The target is an S24 family peptidase from Phyllobacteriaceae.

Target sequence: MKPDSRRDTSNQVAIPRYAIHASAGGGAVVLSEEVEDYFTVSPDWLGRYLPRGARAGIIEARGDSMEPTIADGDILILNFSIDSSAVNDGGVFVISVDGVLLVKRLQVTVDGHILIRSDNDLYEQEKVTREFADERITVHAKVVWSGGPIRRR

Starting nanobody, numbered sequentially along the chain: QVQLQESGGGSVQAGGSLRLSCVASGSTRSIRRMDWYRQAPGKQRELVAGIDFIPPTHYGDFVKGRFTISRDNAKNTVYLQMDSLKPEDTAVYYCAARKIRFGYPDYQYWGHGTQVTVSS

The two are predicted to dock like this:
């Protein structure tokens, strides 16, 4: 069976892919609401990574701060239907800090601090208070899958 | 510690338009999403539209392309442009803001509401 251009939804899920935009002001990244593309996958495959009914989206990773976990240009599948329990369990998230959009590993520690970590150990790790995080950090989505072309290296 | 203030409600004839505004103040930098809800007398409160920083906006099924949610981050303001209004749209419209809290359950802040009345 061949899906047509209008999205056959009888037994498939279409995940929208979005562009990331930087403002001319040099500090903010604003996603376009325009869908660049759709990734069509089976519900069973997607269900390995997302609860049923969760809102999903795809973005392209930029930079090397999460290497080797996420490479520059990788496709990230995001779960937008998260709450504080997802953050408290830890993982890799799309966040903004003072308007700057980042992909980071977050951990809430028992002493009430938040670790903001780059998986690439060439980057500094940050530990901030809960009060700082509650005021200045927005958690947008959890990264549940990443992938890209096989690299020679 | 988020305060939300709605404005822009009022009375309009069927087929007309209104633009609602919601200004957020206080601890606004970490708001994850903002929504518009509405509640008619004797009905349950229902989602009208929602806007996150990243994902697409979303709308209740009854909207059918008639309403548009947007935001101005510099003013900490979210708008609801309502076109082709019907008497069924008569309700109190509430702005809501949601934060993901570290180490605590989520919290949702509510405005006081603004009345929209659509006469036939």
């Amino acid at each position: 069976m061949k899906p047509d251009s209008r999205r056959d939804t009888s037994n498939q899920v279409a995940i929208p892919r979005y562009a990331i935009h930087a403002s001319a002001g040099g500090g903010a990244v604003v996603l376009s609401e325009e869908v660049e593309d759709y990734f069509t996958v089976s519900p069973d495959w997607l269900g390995r990574y997302l609860p049923r009914g969760a809102r999903a989206g795809i973005i392209e990773a930029r930079g090397d701060s999460m290497e080797p976990t996420i490479a520059d240009g990788d496709i990230l599948i995001l779960n937008f239907s998260i709450d504080s329990s997802a953050v408290n369990d830890g993982g890799v998230f799309v966040i903004s800090v003072d308007g700057v959009l980042l992909v980071k590993r977050l951990q809430v520690t028992v002493d009430g601090h938040i670790l903001i970590r780059s998986d690439n150990d060439l980057y500094e790790q940050e530990k901030v208070t809960r009060e700082f995080a509650d005021e200045r950090i927005t958690v947008h989505a959890k990264v549940v899958w990443s992938g890209g072309p096989i690299r020679r290296r | 510690q988020v305060q939300l203030q709605e404005s822009g409600g009022g009375s309009v004839q069927a087929g007309g338009s209104l633009r609602l505004s919601c200004v957020a103040s206080g601890s606004t930098r970490s708001i994850r999403r903002m929504d518009w809800y509405r509640q008619a007398p004797g009905k349950q409160r229902e989602l009208v539209a929602g806007i996150d920083f990243i994902p697409p906006t979303h709308y209740g099924d009854f909207v059918k392309g008639r309403f548009t949610i947007s935001r101005d981050n510099a003013k900490n303001t979210v708008y609801l442009q309502m076109d082709s209004l019907k008497p069924e749209d008569t309700a109190v419209y509430y702005c809501a803001a949601r934060k993901i809290r570290f180490g605590y359950p989520d919290y949702q802040y509510w405005g006081h509401g603004t009345q929209v009345t659509v006469s036939s």

All structures and binding outcomes described here come from computation, and none has been measured.

## Candidate 1: I100L

The I100L variant is predicted to bind on a par with its parent, the best design so far. In CDR3, I100 lies against target I82, D83, S84, V87 and V139. Leucine keeps the middle three contacts, while binder P56 gains one with target R55. The site appears to tolerate either aliphatic shape, and isoleucine is retained.

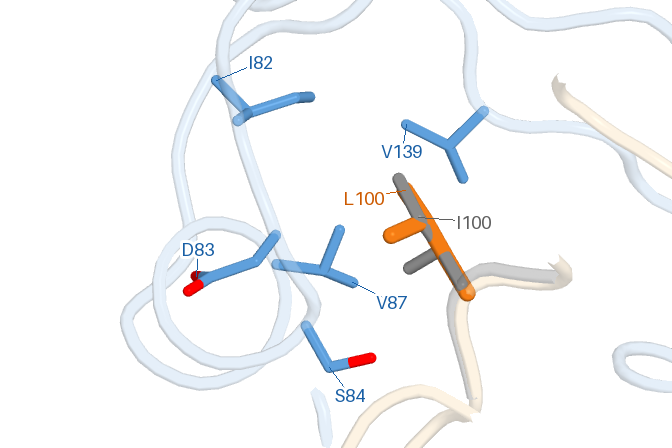
I100L beside target I82, D83, S84, V87 and V139, with the old side chain gray, the new one orange and target residues blue. In every panel, a dashed line is a polar contact in that particular model; the text follows the consensus of the predictions, so the two can differ.

## Candidate 2: S30K

Predicted binding under S30K is impaired. The CDR1 serine donates a hydrogen bond to the backbone of target D134, whereas the lysine variant cannot be placed on the target reliably. A long, charged side chain is probably a poor replacement for a short hydroxyl so near the target backbone, and the parent stands.

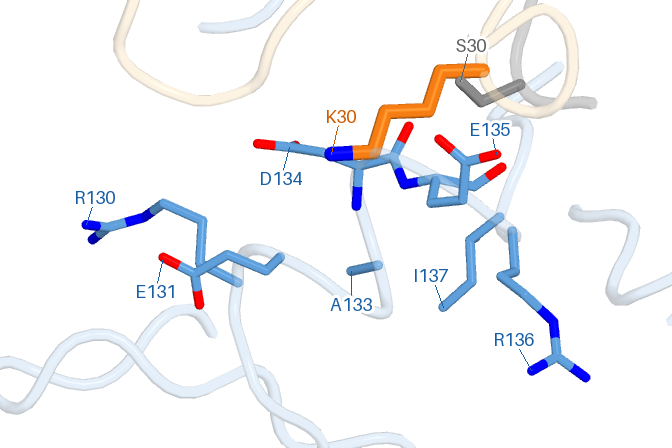
S30K, overlaid on the parent's pose, near target D134, E135, R136 and I137.

## Candidate 3: D106Y

With D106Y, computed affinity falls far below the parent's. Although D106 in CDR3 sits near the like charge of target D83, it hydrogen-bonds to both the side chain and the backbone of target S84. Tyrosine yields no dependable model of the complex and is discarded. The aspartate's compact polar fit seems to outweigh any repulsion.

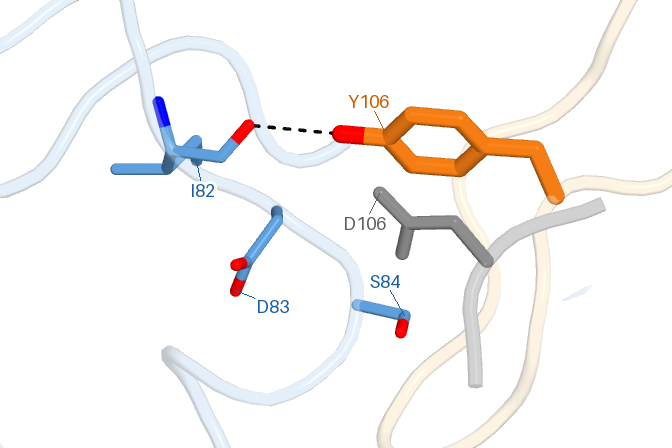
D106Y with target I82, D83 and S84.

## Candidate 4: S30T

Set against the parent, S30T is a stronger binder in the prediction. Threonine preserves the hydrogen bond to the target D134 backbone and adds packing along target residues D134 to I137. Its extra methyl group plausibly fills space without displacing the hydroxyl. This candidate becomes the parent.

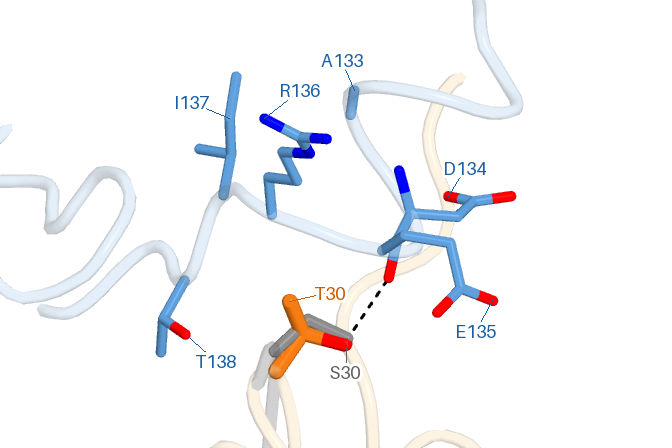
S30T alongside target residues A133 to T138.

## Candidate 5: D52N+P55G

For D52N+P55G, the modelled result is a gain over the parent. In CDR2, D52 forms a salt bridge with target R55, while binder P55 rests on target Y18 and E33 and hydrogen-bonds to R55 through its backbone. Asparagine only grazes target E33 and F80, and glycine only Y18 and F80. Binder F53 also loses contact with target L31, and binder I54 with target F80.

These losses do not explain the gain. Glycine may let the loop relax, but neither substitution is tested alone, and both are carried forward.

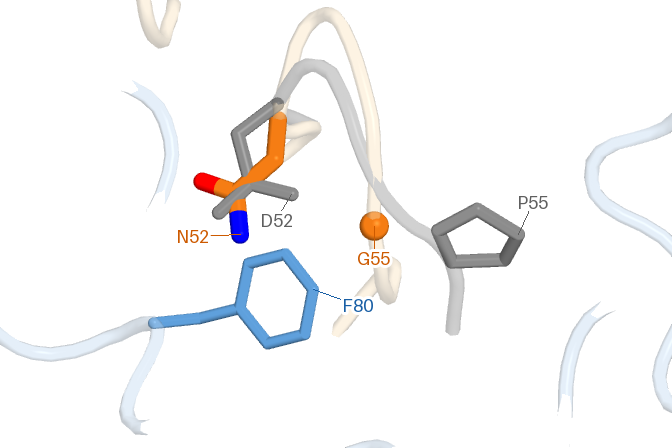
D52N+P55G near target F80, with the earlier binder overlaid on the new pose.

## Candidate 6: T30V+G55A

Under T30V+G55A, predicted binding is severely impaired. Valine resembles threonine in shape but lacks its hydroxyl, so the bond to target D134 disappears and packing shrinks to E135 alone. Alanine settles against target Y18 and F80. The missing hydroxyl is a plausible cause, although alanine could also restrict a loop conformation open to glycine. Neither substitution is kept.

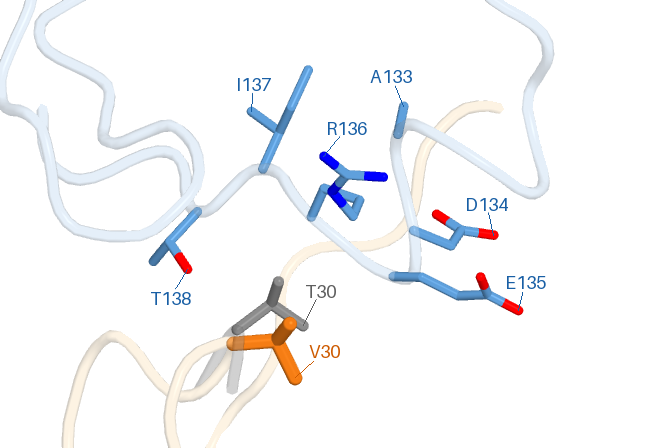
T30V next to target residues A133 to T138.

## Candidate 7: S27G

S27G matches the parent in computed affinity. This CDR1 serine only brushes target E135 in the parent, and glycine makes no lasting contact. The position appears peripheral, and the parent is unchanged.

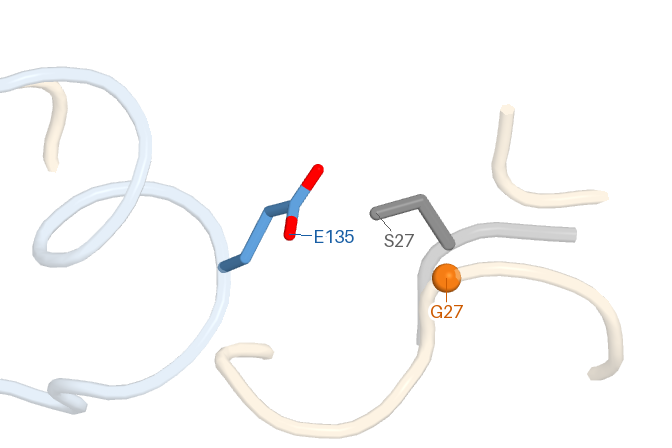
S27G and target E135.

## Candidate 8: P56N

The P56N variant is predicted to be a much weaker binder than the parent. The CDR2 proline sits against target R55 and F80, whereas asparagine hydrogen-bonds to target Y18. Binder I54 trades target H140 for Y18 and F80, and binder R32 loses its bond to the target V139 backbone. These wider shifts suggest that the rigid proline helps position its neighbours, and it is retained.

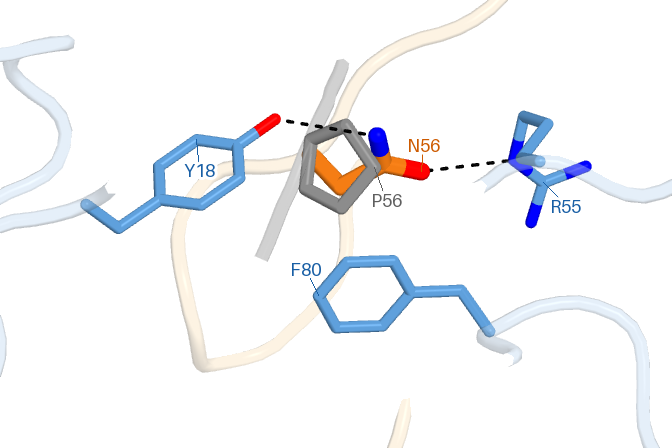
P56N among target Y18, R55 and F80.

## Candidate 9: R32I+F102G

Modelling R32I+F102G gives a large loss relative to the parent. R32 in CDR1 hydrogen-bonds to the backbone of target F80, I82 and V139, which an isoleucine side chain cannot do. F102 in CDR3 occupies a hydrophobic patch of target V87, I114, A133, I137 and V139, which glycine would leave uncovered. No credible complex emerges, either substitution could be responsible, and both are dropped.

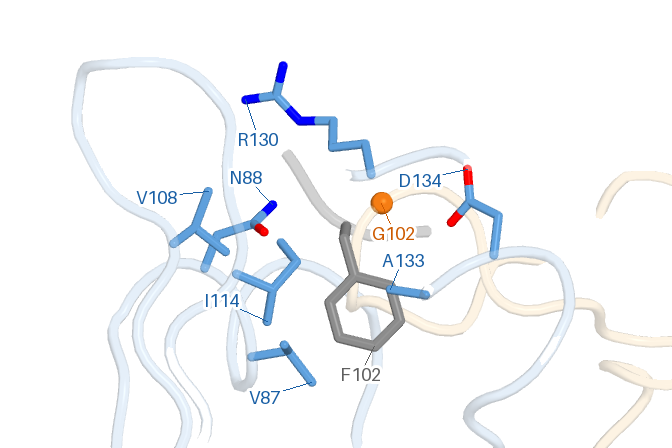
F102G, overlaid on the parent's pose, with target V87, V108, I114, R130 and A133.

## Candidate 10: D106F

Binding under D106F is predicted to weaken. Phenylalanine gives up the aspartate's hydrogen bonds to target S84 and scarcely reaches that residue, while binder F102 loses contact with target I137. As with tyrosine, a ring seems unable to replace a small hydrogen-bond acceptor, so aspartate stays.

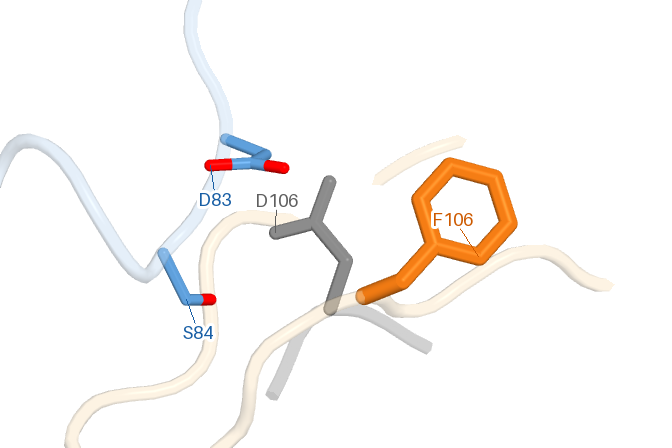
D106F beside target D83 and S84.

## Candidate 11: R32I+D106W

With R32I+D106W, modelled affinity drops sharply. The pair removes the side chains that bond to the target backbone around I82 and to target S84, and the binding mode becomes uncertain. Because aromatic residues at 106 are already unfavorable alone, the loss cannot be assigned to R32I. The parent is kept.

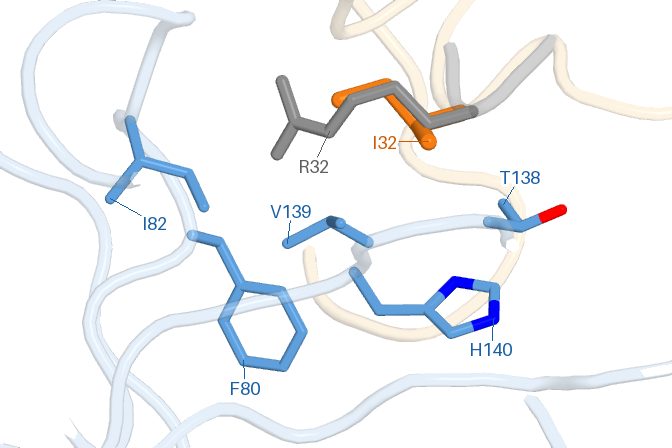
R32I near target F80, I82, V139 and H140.

## Candidate 12: R33L

Compared with the parent, R33L is expected to bind more strongly. The CDR1 arginine lies close to target R55, pairing two positive charges, whereas leucine is neutral and makes only marginal contact. In CDR2, I54 gains a backbone-to-backbone hydrogen bond with target L31, and P56 gains packing on the same residue. Relief of repulsion probably lets the binder seat more closely, and this candidate becomes the parent.

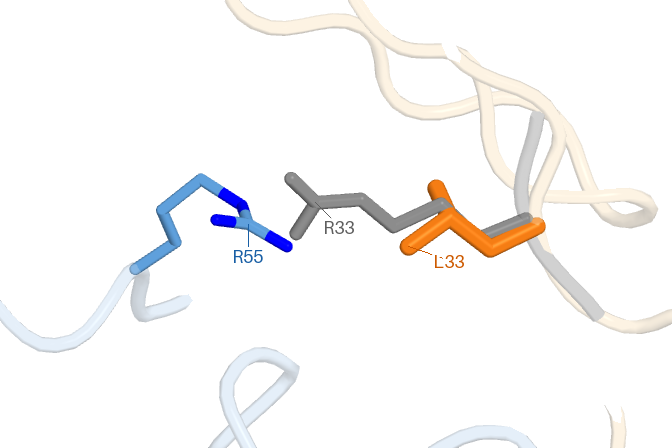
R33L and target R55.

## Candidate 13: H58N+Y104K

For H58N+Y104K, the computed result is a large loss against the parent. H58 in CDR2 both touches and hydrogen-bonds to target R55, and asparagine keeps only the packing. In CDR3, lysine preserves the backbone bond from position 104 to target S84, but replaces tyrosine's packing on target R130 with a nearby like charge. The recently gained contacts with target L31 also vanish, as does a backbone bond from binder R101 to target S84. Either substitution may contribute, and neither is adopted.

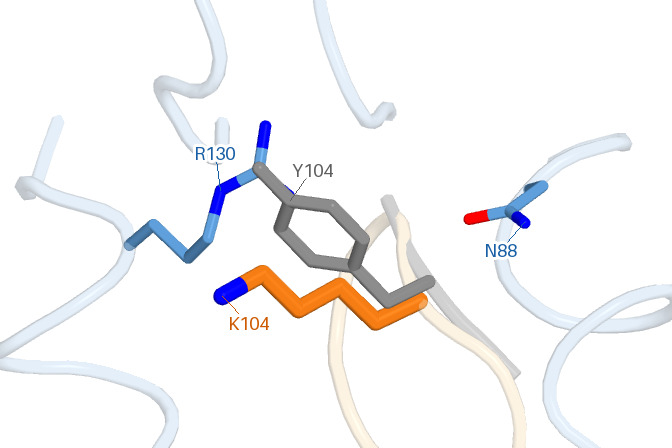
Y104K with target N88 and R130.

## Candidate 14: I100P+F102S

Predicted binding under I100P+F102S is greatly reduced, with no trustworthy placement on the target. Both parent residues cover target V87 and V139, and F102 also reaches V108, I114, A133 and I137. Serine is small and polar for such a surface, while proline may distort CDR3. Their effects cannot be separated, and the parent stands.

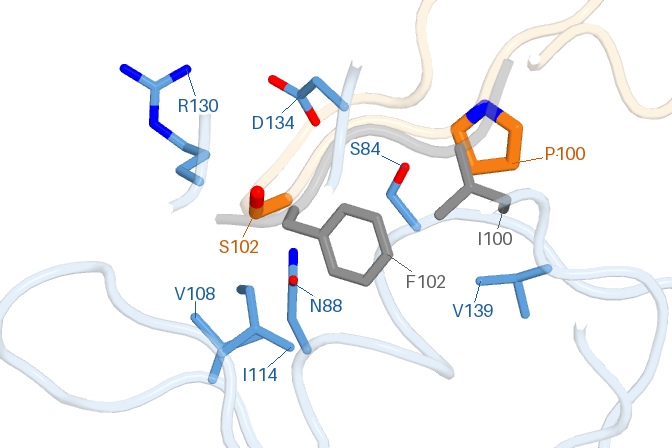
I100P+F102S, overlaid on the parent's pose, near target S84, V108, I114 and V139.

## Candidate 15: F53V+Y104K

F53V+Y104K leaves computed affinity about level with the parent's. F53 in CDR2 rests on target H140, whereas valine only skims V30 and H140. Lysine again keeps the backbone bond to target S84 and loses the packing on R130, this time without a close charge conflict. Both rings thus seem dispensable here, which hints that the loss in candidate 13 involves H58N or that particular combination. The parent is retained.

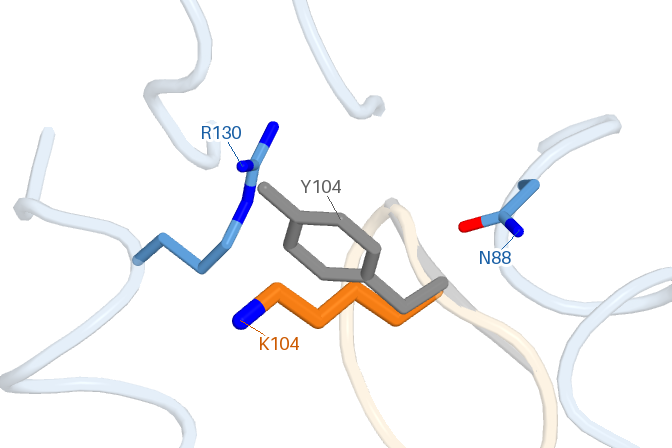
Y104K near target N88 and R130.

## What the predictions favor

The best design is candidate 12, which carries S30T+R33L+D52N+P55G. It is predicted to bind far better than the starting nanobody, with a confidently modelled interface.

Its sequence is: QVQLQESGGGSVQAGGSLRLSCVASGSTRTIRLMDWYRQAPGKQRELVAGINFIGPTHYGDFVKGRFTISRDNAKNTVYLQMDSLKPEDTAVYYCAARKIRFGYPDYQYWGHGTQVTVSS

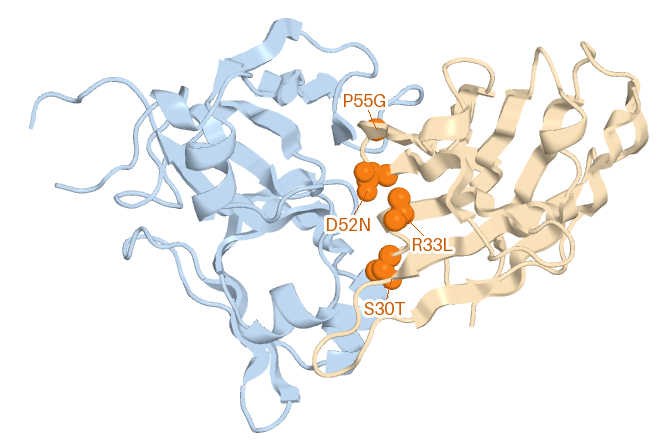
The final complex, with the target pale blue, the binder pale orange and side chains that differ from the start as orange spheres.

The predictions favor a CDR3 that covers the target's hydrophobic patch around V87 and V139, with a large nonpolar residue such as F102 and an aliphatic one at 100. Beside it, target S84 is better served by aspartate at binder position 106 than by an aromatic ring. In CDR1, threonine at 30 combines a bond to the target D134 backbone with close packing, and R32 supplies another bond to the target backbone. The support for R32 and F102 rests on their contacts and on paired substitutions only.

Near target R55, the models prefer neutral leucine to arginine at binder position 33. In CDR2 they favor N52 with G55, proline at 56 and probably histidine at 58, with I54 lying against target L31. Binder positions 27, 53 and 104 appear more permissive. The changes to avoid are lysine or a lost hydroxyl at 30, bulk at 106, removal of proline 56 and shrinkage of the side chain at 102.